Editing a nanobody against a bacterial response regulator

The target is a response regulator from Eubacteriales, or possibly one domain of it: MNILVIDNDPAELERLTACLQEKGADVKVTAFTDPLLAVKYGYNNPVDVVYAKTDMRGLGGEDVARLLRNIHPDIRIELQDT

The starting nanobody, numbered sequentially along its chain, is: QVQLQESGGGLVQAGGSLRLSCAASGRTFSILVMGWFRQAPGKEREFVAAIDWDSGSTNYADSVKGRFTISRDNAKNTVYLQMNSLKPEDTAVYYCAALVILPNGPVDGYWGQGTQVTVSS

Backbone model:
């Protein structure tokens, strides 16, 4: 299962990444502080689930979700608040 | 494959305004997002503003909210940055950036060469 995690705060990103990797051996987590780089990654790679902060510098979580659904129509989106 | 050309930089007094433009050109491509970053001397490049090309949704750094407005002209593949109520701390090289879909489907990022904005007190 390919998980993409996006949060401008590196400490929060690391914490969520570690939490998600504990869910199973078949989980691959890829993390970005920059939502623009995350969208670039998601267009070029498989992604099953996105965890994205709703409010971010560069691109908000709802815009990330819309852009990634264009290439991954079955993607699961989990928007995170503060 | 895609070239970004900024224009509109210059010298302006504090409280003044400038309008930056950035045109994307090249072979067939589709724009996902365009935006602006800036780099002041001795500082890291920082995000300023971006626009989601299809939806028109905008995003701004806190330091520029209410003063700067990003907009686009889809027909010209051009993004604009209207900068009002300029402050000396806005002095920087302003870079245009774009995230685009290329003909074979990969997505890539492009940067302009930068345009100097200098705000005198």
């Amino acid at each position: 299962m390919n998980i993409l995690v996006i949060d401008n705060d590196p400490a929060e990103l690391e914490r969520l990444t570690a939490c998600l990797q504990e869910k199973g051996a078949d989980v691959k987590v890829t993390a970005f502080t920059d939502p623009l780089l995350a969208v670039k990654y998601g267009y070029n790679n498989p992604v099953d689930v996105v965890y994205a902060k709703t409010d971010m510098r560069g691109l908000g979580g709802e815009d990330v979700a819309r852009l990634l659904r264009n290439i991954h129509p079955d993607i699961r989106i989990e928007l995170q608040d503060t | 494959q895609v070239q970004l050309q900024e224009s509109g930089g210059g010298l302006v007094q504090a409280g003044g305004s400038l309008r930056l433009s950035c045109a994307a050109s090249g072979r067939t491509f589709s724009i996902l997002v365009m935006g602006w970053f800036r780099q002041a001397p001795g500082k890291e490049r920082e995000f300023v503003a971006a626009i989601d090309w299809d939806s028109g949704s905008t995003n701004y750094a806190d330091s520029v909210k209410g003063r700067f407005t990003i907009s686009r002209d889809n027909a010209k593949n051009t993004v604009y940055l209207q900068m009002n109520s300029l402050k000396p701390e806005d002095t920087a090289v302003y870079y245009c950036a774009a995230l685009v879909i290329l003909p074979n489907g990969p997505v890539d990022g492009y940067w302009g060469q930068g345009t100097q904005v200098t705000v005198s007190s």

Nothing here is measured: all structures and binding effects are computational predictions.

The first step edits the binder's Ser57 to Thr, Val107 to Ile and Gly109 to Asp, and is predicted to impair binding severely. In the starting design, Ser57 in CDR2 hydrogen-bonds to the target's Asp63. In CDR3, Val107 rests against target Lys40 and Tyr43 and makes a backbone hydrogen bond to Asn44, while Gly109 grazes Lys40. The variant cannot be placed reliably, so its contacts are unknown.

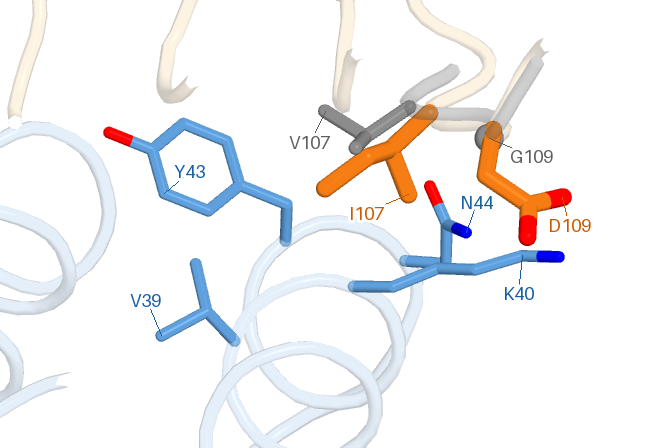
Val107 to Ile and Gly109 to Asp, overlaid on the earlier pose near target Lys40, Tyr43 and Asn44, with old side chains gray, new ones orange and target residues blue. Dashes in these pictures mark polar contacts in a single prediction; the text counts only contacts that most of the models share.

Changing Leu32 to Met and Gly109 to Ile gives a far poorer predicted binder than the start. Leu32, in CDR1, lies against the target's Tyr43. Methionine is similarly hydrophobic but more flexible, and isoleucine restricts the backbone more than glycine. With no dependable pose, neither edit can be singled out.

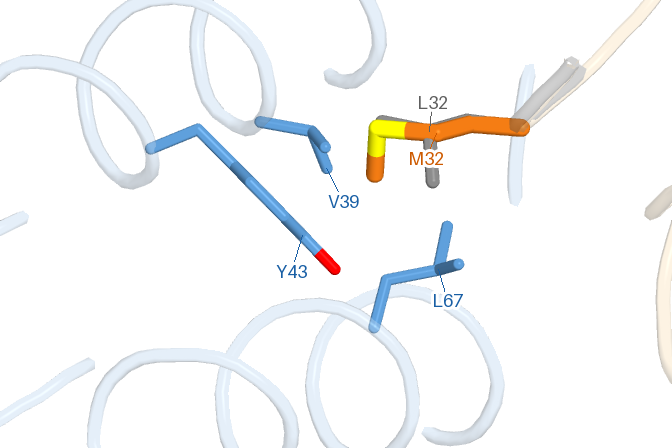
Leu32 to Met, overlaid on the earlier pose beside target Val39, Tyr43 and Leu67.

With Leu32 to Phe and Asp52 to Glu, predicted binding is much weaker. Asp52, in CDR2, forms a salt bridge with the target's Arg66 but also sits near its negatively charged Asp63. Glutamate keeps that conflicted charge, while phenylalanine adds bulk at the Tyr43 contact. The variant's position is again uncertain.

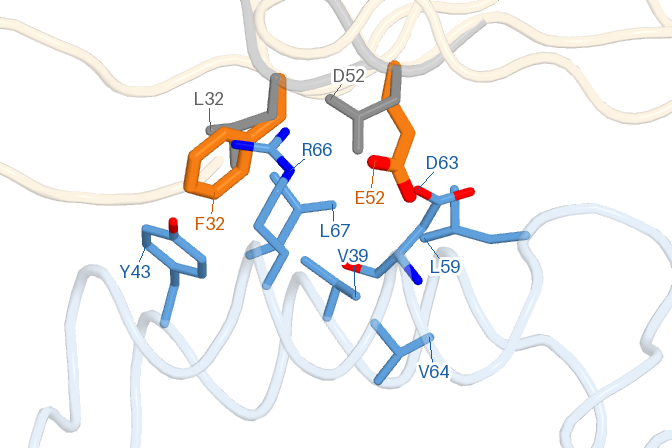
Asp52 to Glu and Leu32 to Phe, overlaid on the earlier pose near target Tyr43, Asp63 and Arg66.

The next step, Asn59 to Tyr, Leu99 to Arg and Pro106 to Thr, badly underperforms in silico. Asn59 in CDR2 fits against a target loop, hydrogen-bonding to the backbone of Met56 and Gly58. In CDR3, Leu99 leans on target Val39 and Lys40, and Pro106 skims Asn44. No trustworthy pose emerges, though arginine beside a valine and a lysine is plausibly a poor match.

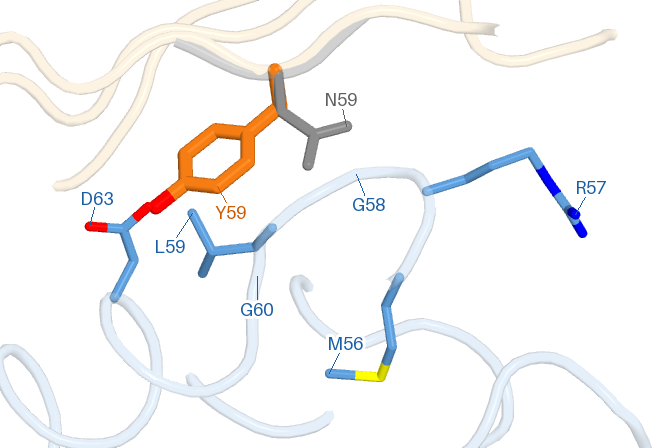
Asn59 to Tyr, overlaid on the earlier pose along the target loop from Met56 to Gly60.

Asp54 to Asn, Ser55 to Asp and Leu99 to Ile are together predicted to diminish binding sharply. In CDR2, Asp54 has no lasting contact, and Ser55 only brushes the target's Asp63 and Arg66. Added negative charge near Asp63 could be costly, as could branching closer to the backbone at 99, but there is no reliable pose to check.

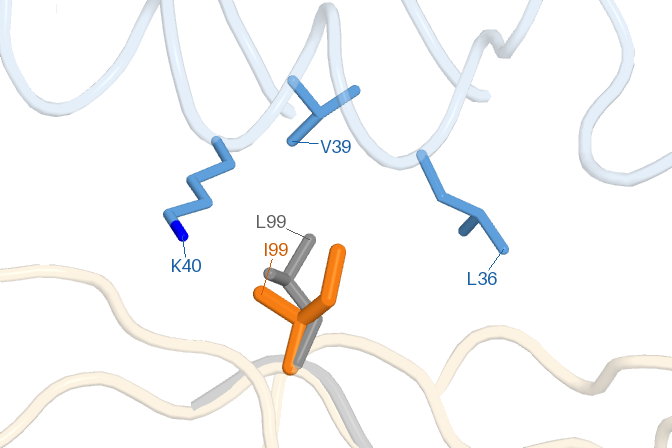
Leu99 to Ile, overlaid on the earlier pose near target Leu36, Val39 and Lys40.

Ser57 to Tyr with Ile101 to Phe makes a much poorer predicted binder, and one that docks differently. Tyr57 loses the hydrogen bond to the target's Asp63 and finds no stable partner. CDR3 position 101 moves from target Tyr43 to Leu36. The two rings may not fit the original arrangement. The start remains the running best.

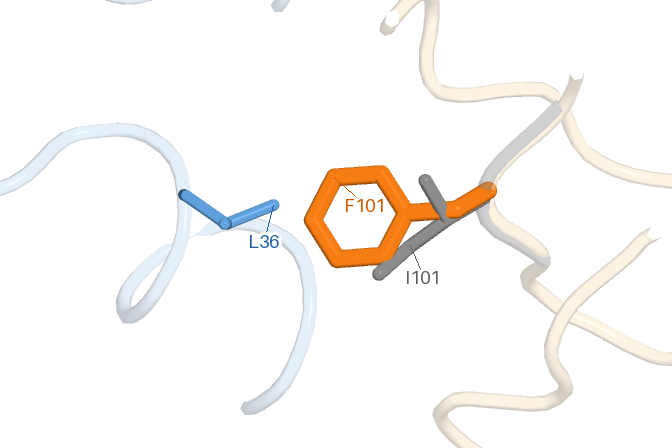
Ile101 to Phe beside target Leu36, with the old binder overlaid on the new pose.

Asp52 to Val, Leu102 to Asp and Pro106 to Ile are predicted to improve binding, and all three carry forward. Val52 gives up the salt bridge to the target's Arg66, but now nestles against Asp63 without repelling it. Leu99 also gains contact with target Leu36. Position 102 stays clear of the target, and 106 still only skims Asn44. Relief of charge repulsion is the likeliest explanation, although the edit at 52 is never tested alone.

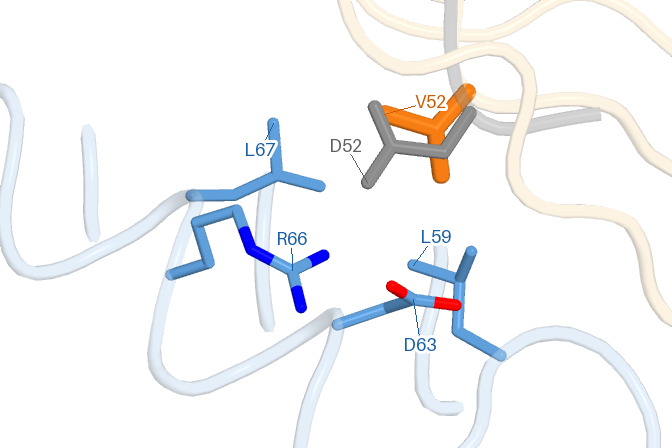
Asp52 to Val among target Leu59, Asp63, Arg66 and Leu67.

Ser57 to Thr, Val107 to Ile and Gly109 to Asp, now applied to this running best, are predicted to impair binding greatly. Thr57 touches the target's Asp63 without the hydrogen bond, and Ile107 keeps Lys40 and Tyr43 but loses the backbone bond to Asn44. Framework Phe37 and Leu99 both part from target Leu36. Asp109 gains a salt bridge to Lys40, which apparently cannot repay those losses.

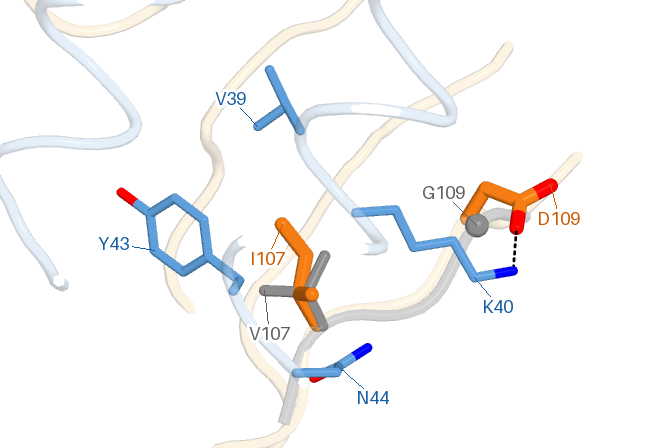
Val107 to Ile and Gly109 to Asp near target Val39, Lys40, Tyr43 and Asn44.

Predicted binding is far weaker after Leu99 to Trp, Gly105 to Val and Val107 to Tyr, all in CDR3. Trp99 keeps the target's Leu36 but loses Val39 and Lys40, Val105 loses glycine's faint contact with Tyr43 and Asn44, and Tyr107 lacks the backbone bond to Asn44. Phe37 leaves Leu36, while Leu32 and Ile106 pick up target Leu67 and Tyr43, respectively. The extra bulk seems to rearrange the fit without tightening it.

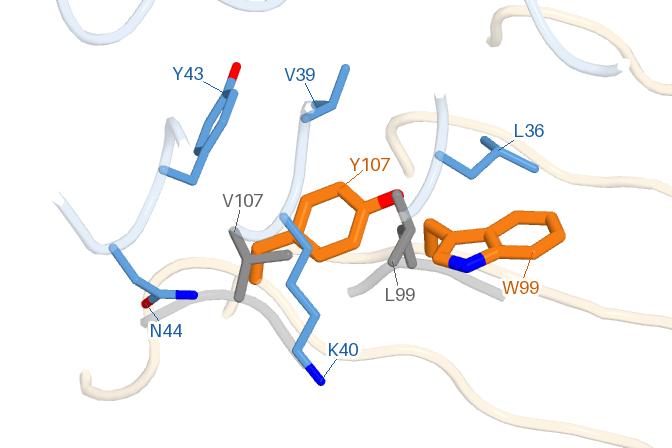
Val107 to Tyr and Leu99 to Trp near target Leu36, Val39, Lys40, Tyr43 and Asn44.

Asp54 to Tyr, Ser57 to Arg and Gly109 to Glu underperform the running best by a wide margin in silico. Arg57 replaces serine's hydrogen bond with a salt bridge to the target's Asp63, but also presses against the positive Arg66. Tyr54 and Glu109 make only glancing contacts. As with Asp52, a charge that attracts one member of this target pair appears to pay for approaching the other.

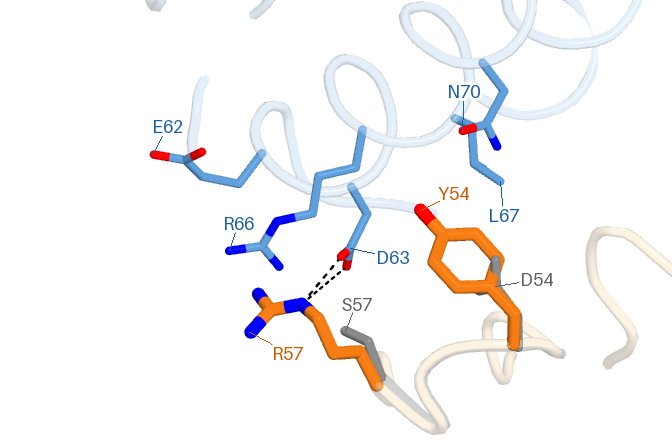
Ser57 to Arg and Asp54 to Tyr near target Asp63, Arg66, Leu67 and Asn70.

Val33 to Trp and Leu99 to Lys are predicted to diminish binding drastically. Val33, in CDR1, sits against the target's Leu36 and Leu59, and Leu99 covers Leu36, Val39 and Lys40. The variant has no credible placement. A large ring and a positive charge may both be awkward in this mostly hydrophobic patch.

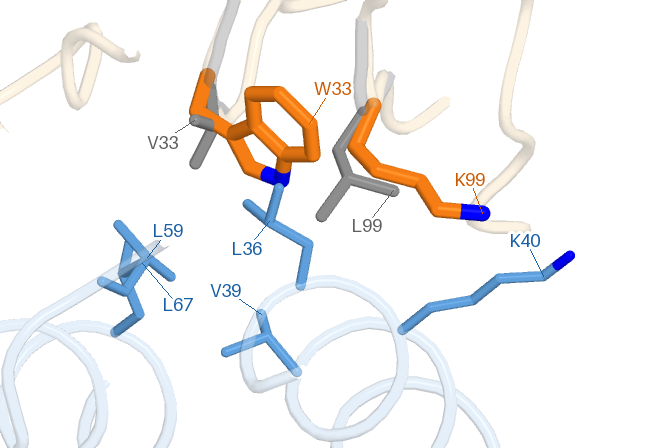
Val33 to Trp and Leu99 to Lys, overlaid on the earlier pose near target Leu36, Val39, Lys40 and Leu59.

Ile101 to Lys and Gly109 to Leu yield a better predicted binder, which becomes the running best. Lys101 lies against the target's Tyr43 as isoleucine did; lysine's hydrocarbon stem can cover a ring while its charged tip stays in water. Leu109 lightly touches target Leu37 as well as Lys40. These small differences do not clearly explain the gain or show which edit supplies it.

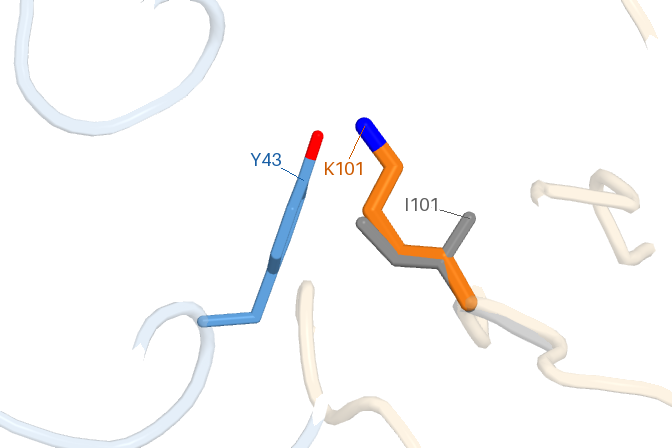
Ile101 to Lys beside target Tyr43.

After Val33 to Leu and Asn59 to Tyr, predicted binding is much weaker. Leu33 still meets the target's Leu36 and Leu59. Tyr59 lies along Gly58 to Gly60 and hydrogen-bonds to the Gly60 backbone and Asp63, but gives up asparagine's bonds to Met56 and Gly58. Those original bonds may matter more than their replacements, or Leu33 may be too large.

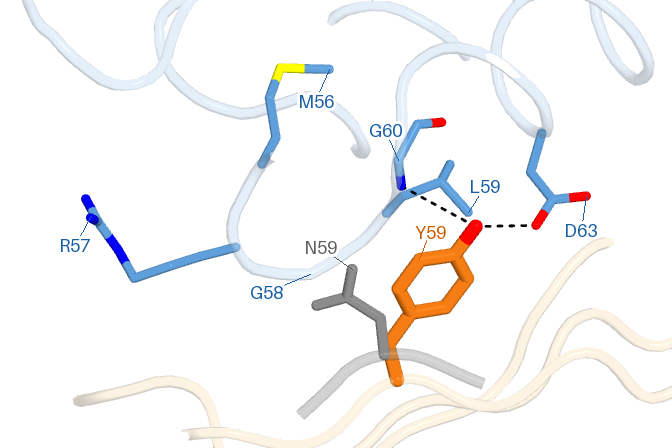
Asn59 to Tyr beside the target's Met56 to Gly60 loop and Asp63.

Asp54 to Gly and Ile106 to Gln leave predicted binding about the same, and are not kept. Glycine drops aspartate's slight contact with the target's Arg66 and Asn70, and glutamine grazes Asn44 just as isoleucine does. Both positions appear peripheral.

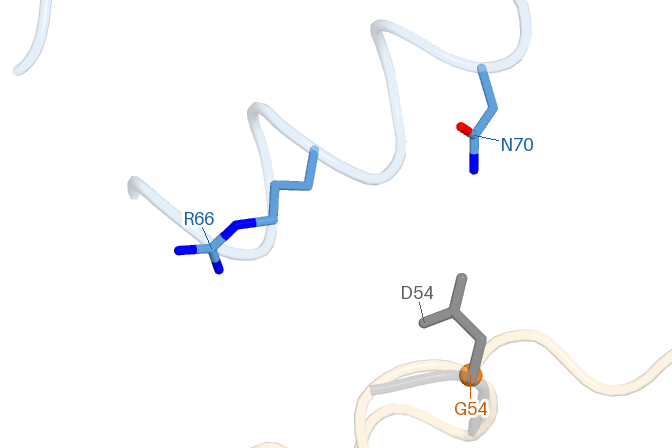
Asp54 to Gly near target Arg66 and Asn70.

Ser55 to Arg, Asn59 to Asp and Lys101 to His produce a far poorer predicted binder. Arg55 turns a passing contact with the target's Arg66 into a close meeting of like charges. Asp59, whose side chain cannot donate hydrogen bonds as asparagine's can, keeps the bond to target Gly58 but loses Met56. His101 stays on Tyr43, so the CDR2 edits are the more visible suspects.

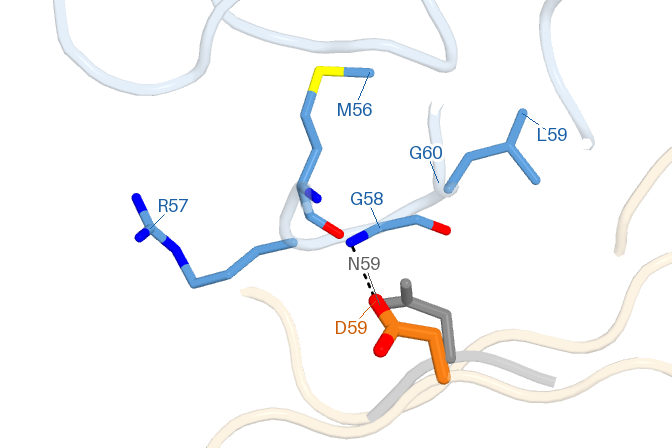
Asn59 to Asp along the target loop from Met56 to Gly60.

Val33 to Phe with Asp108 to Ile is predicted to impair binding heavily. Phe33 retains the target's Leu36 and Leu59, but Ile108, in CDR3, forfeits aspartate's salt bridge to Lys40 and makes no lasting contact. That loss is a plausible cause, though crowding at 33 may contribute.

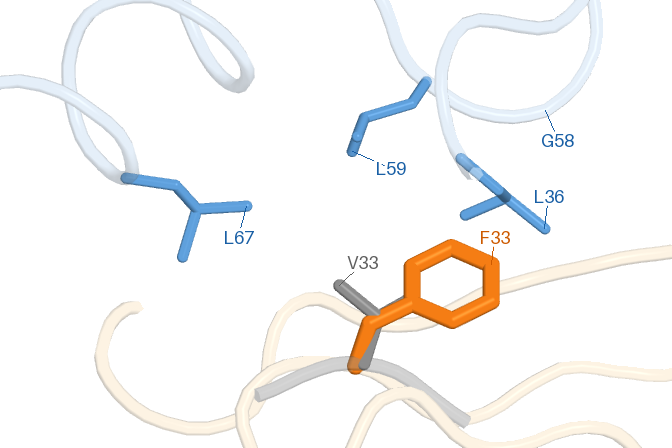
Val33 to Phe near target Leu36, Gly58, Leu59 and Leu67.

The overall best design carries Asp52 to Val, Ile101 to Lys, Leu102 to Asp, Pro106 to Ile and Gly109 to Leu. It far outperforms the start in silico, with a confidently modelled interface: QVQLQESGGGLVQAGGSLRLSCAASGRTFSILVMGWFRQAPGKEREFVAAIVWDSGSTNYADSVKGRFTISRDNAKNTVYLQMNSLKPEDTAVYYCAALVKDPNGIVDLYWGQGTQVTVSS

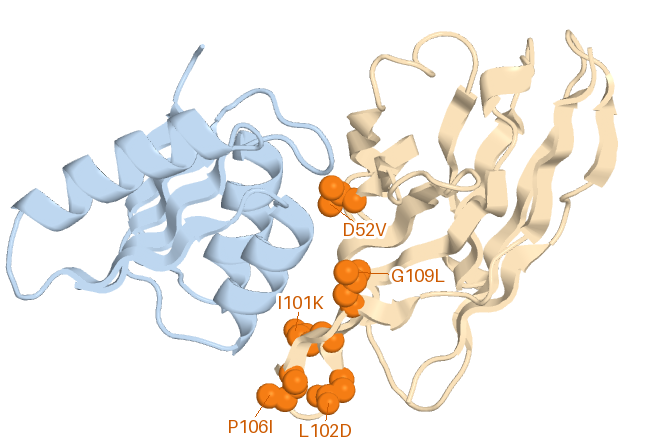
The final complex, with the target pale blue, the binder pale orange and side chains that differ from the start as orange spheres.

The predictions favor hydrophobic cover for the target's Leu36, Val39 and Leu59, supplied by the binder's Val33, Phe37 and Leu99. Target Tyr43 takes nonaromatic chains from Leu32, Lys101 and Val107, with Val107 also bonding through its backbone to Asn44. Target Lys40 pairs with the negative Asp108. The target loop from Met56 to Gly58 takes hydrogen bonds from Asn59 and contact from framework Phe47. Beside the target's oppositely charged Asp63 and Arg66, small neutral residues fare best: Val52 for packing and Ser57 for a hydrogen bond.

The predictions disfavor charges at 52, 55, 57 or 99, larger side chains at 32, 33, 57 or 107, and replacing Asn59, Leu99 or Asp108, while 54 and 106 look more forgiving. Because every step combines edits, these are inferred patterns. A new salt bridge or hydrogen bond is not enough in these models when it comes with nearby repulsion or the loss of established contacts.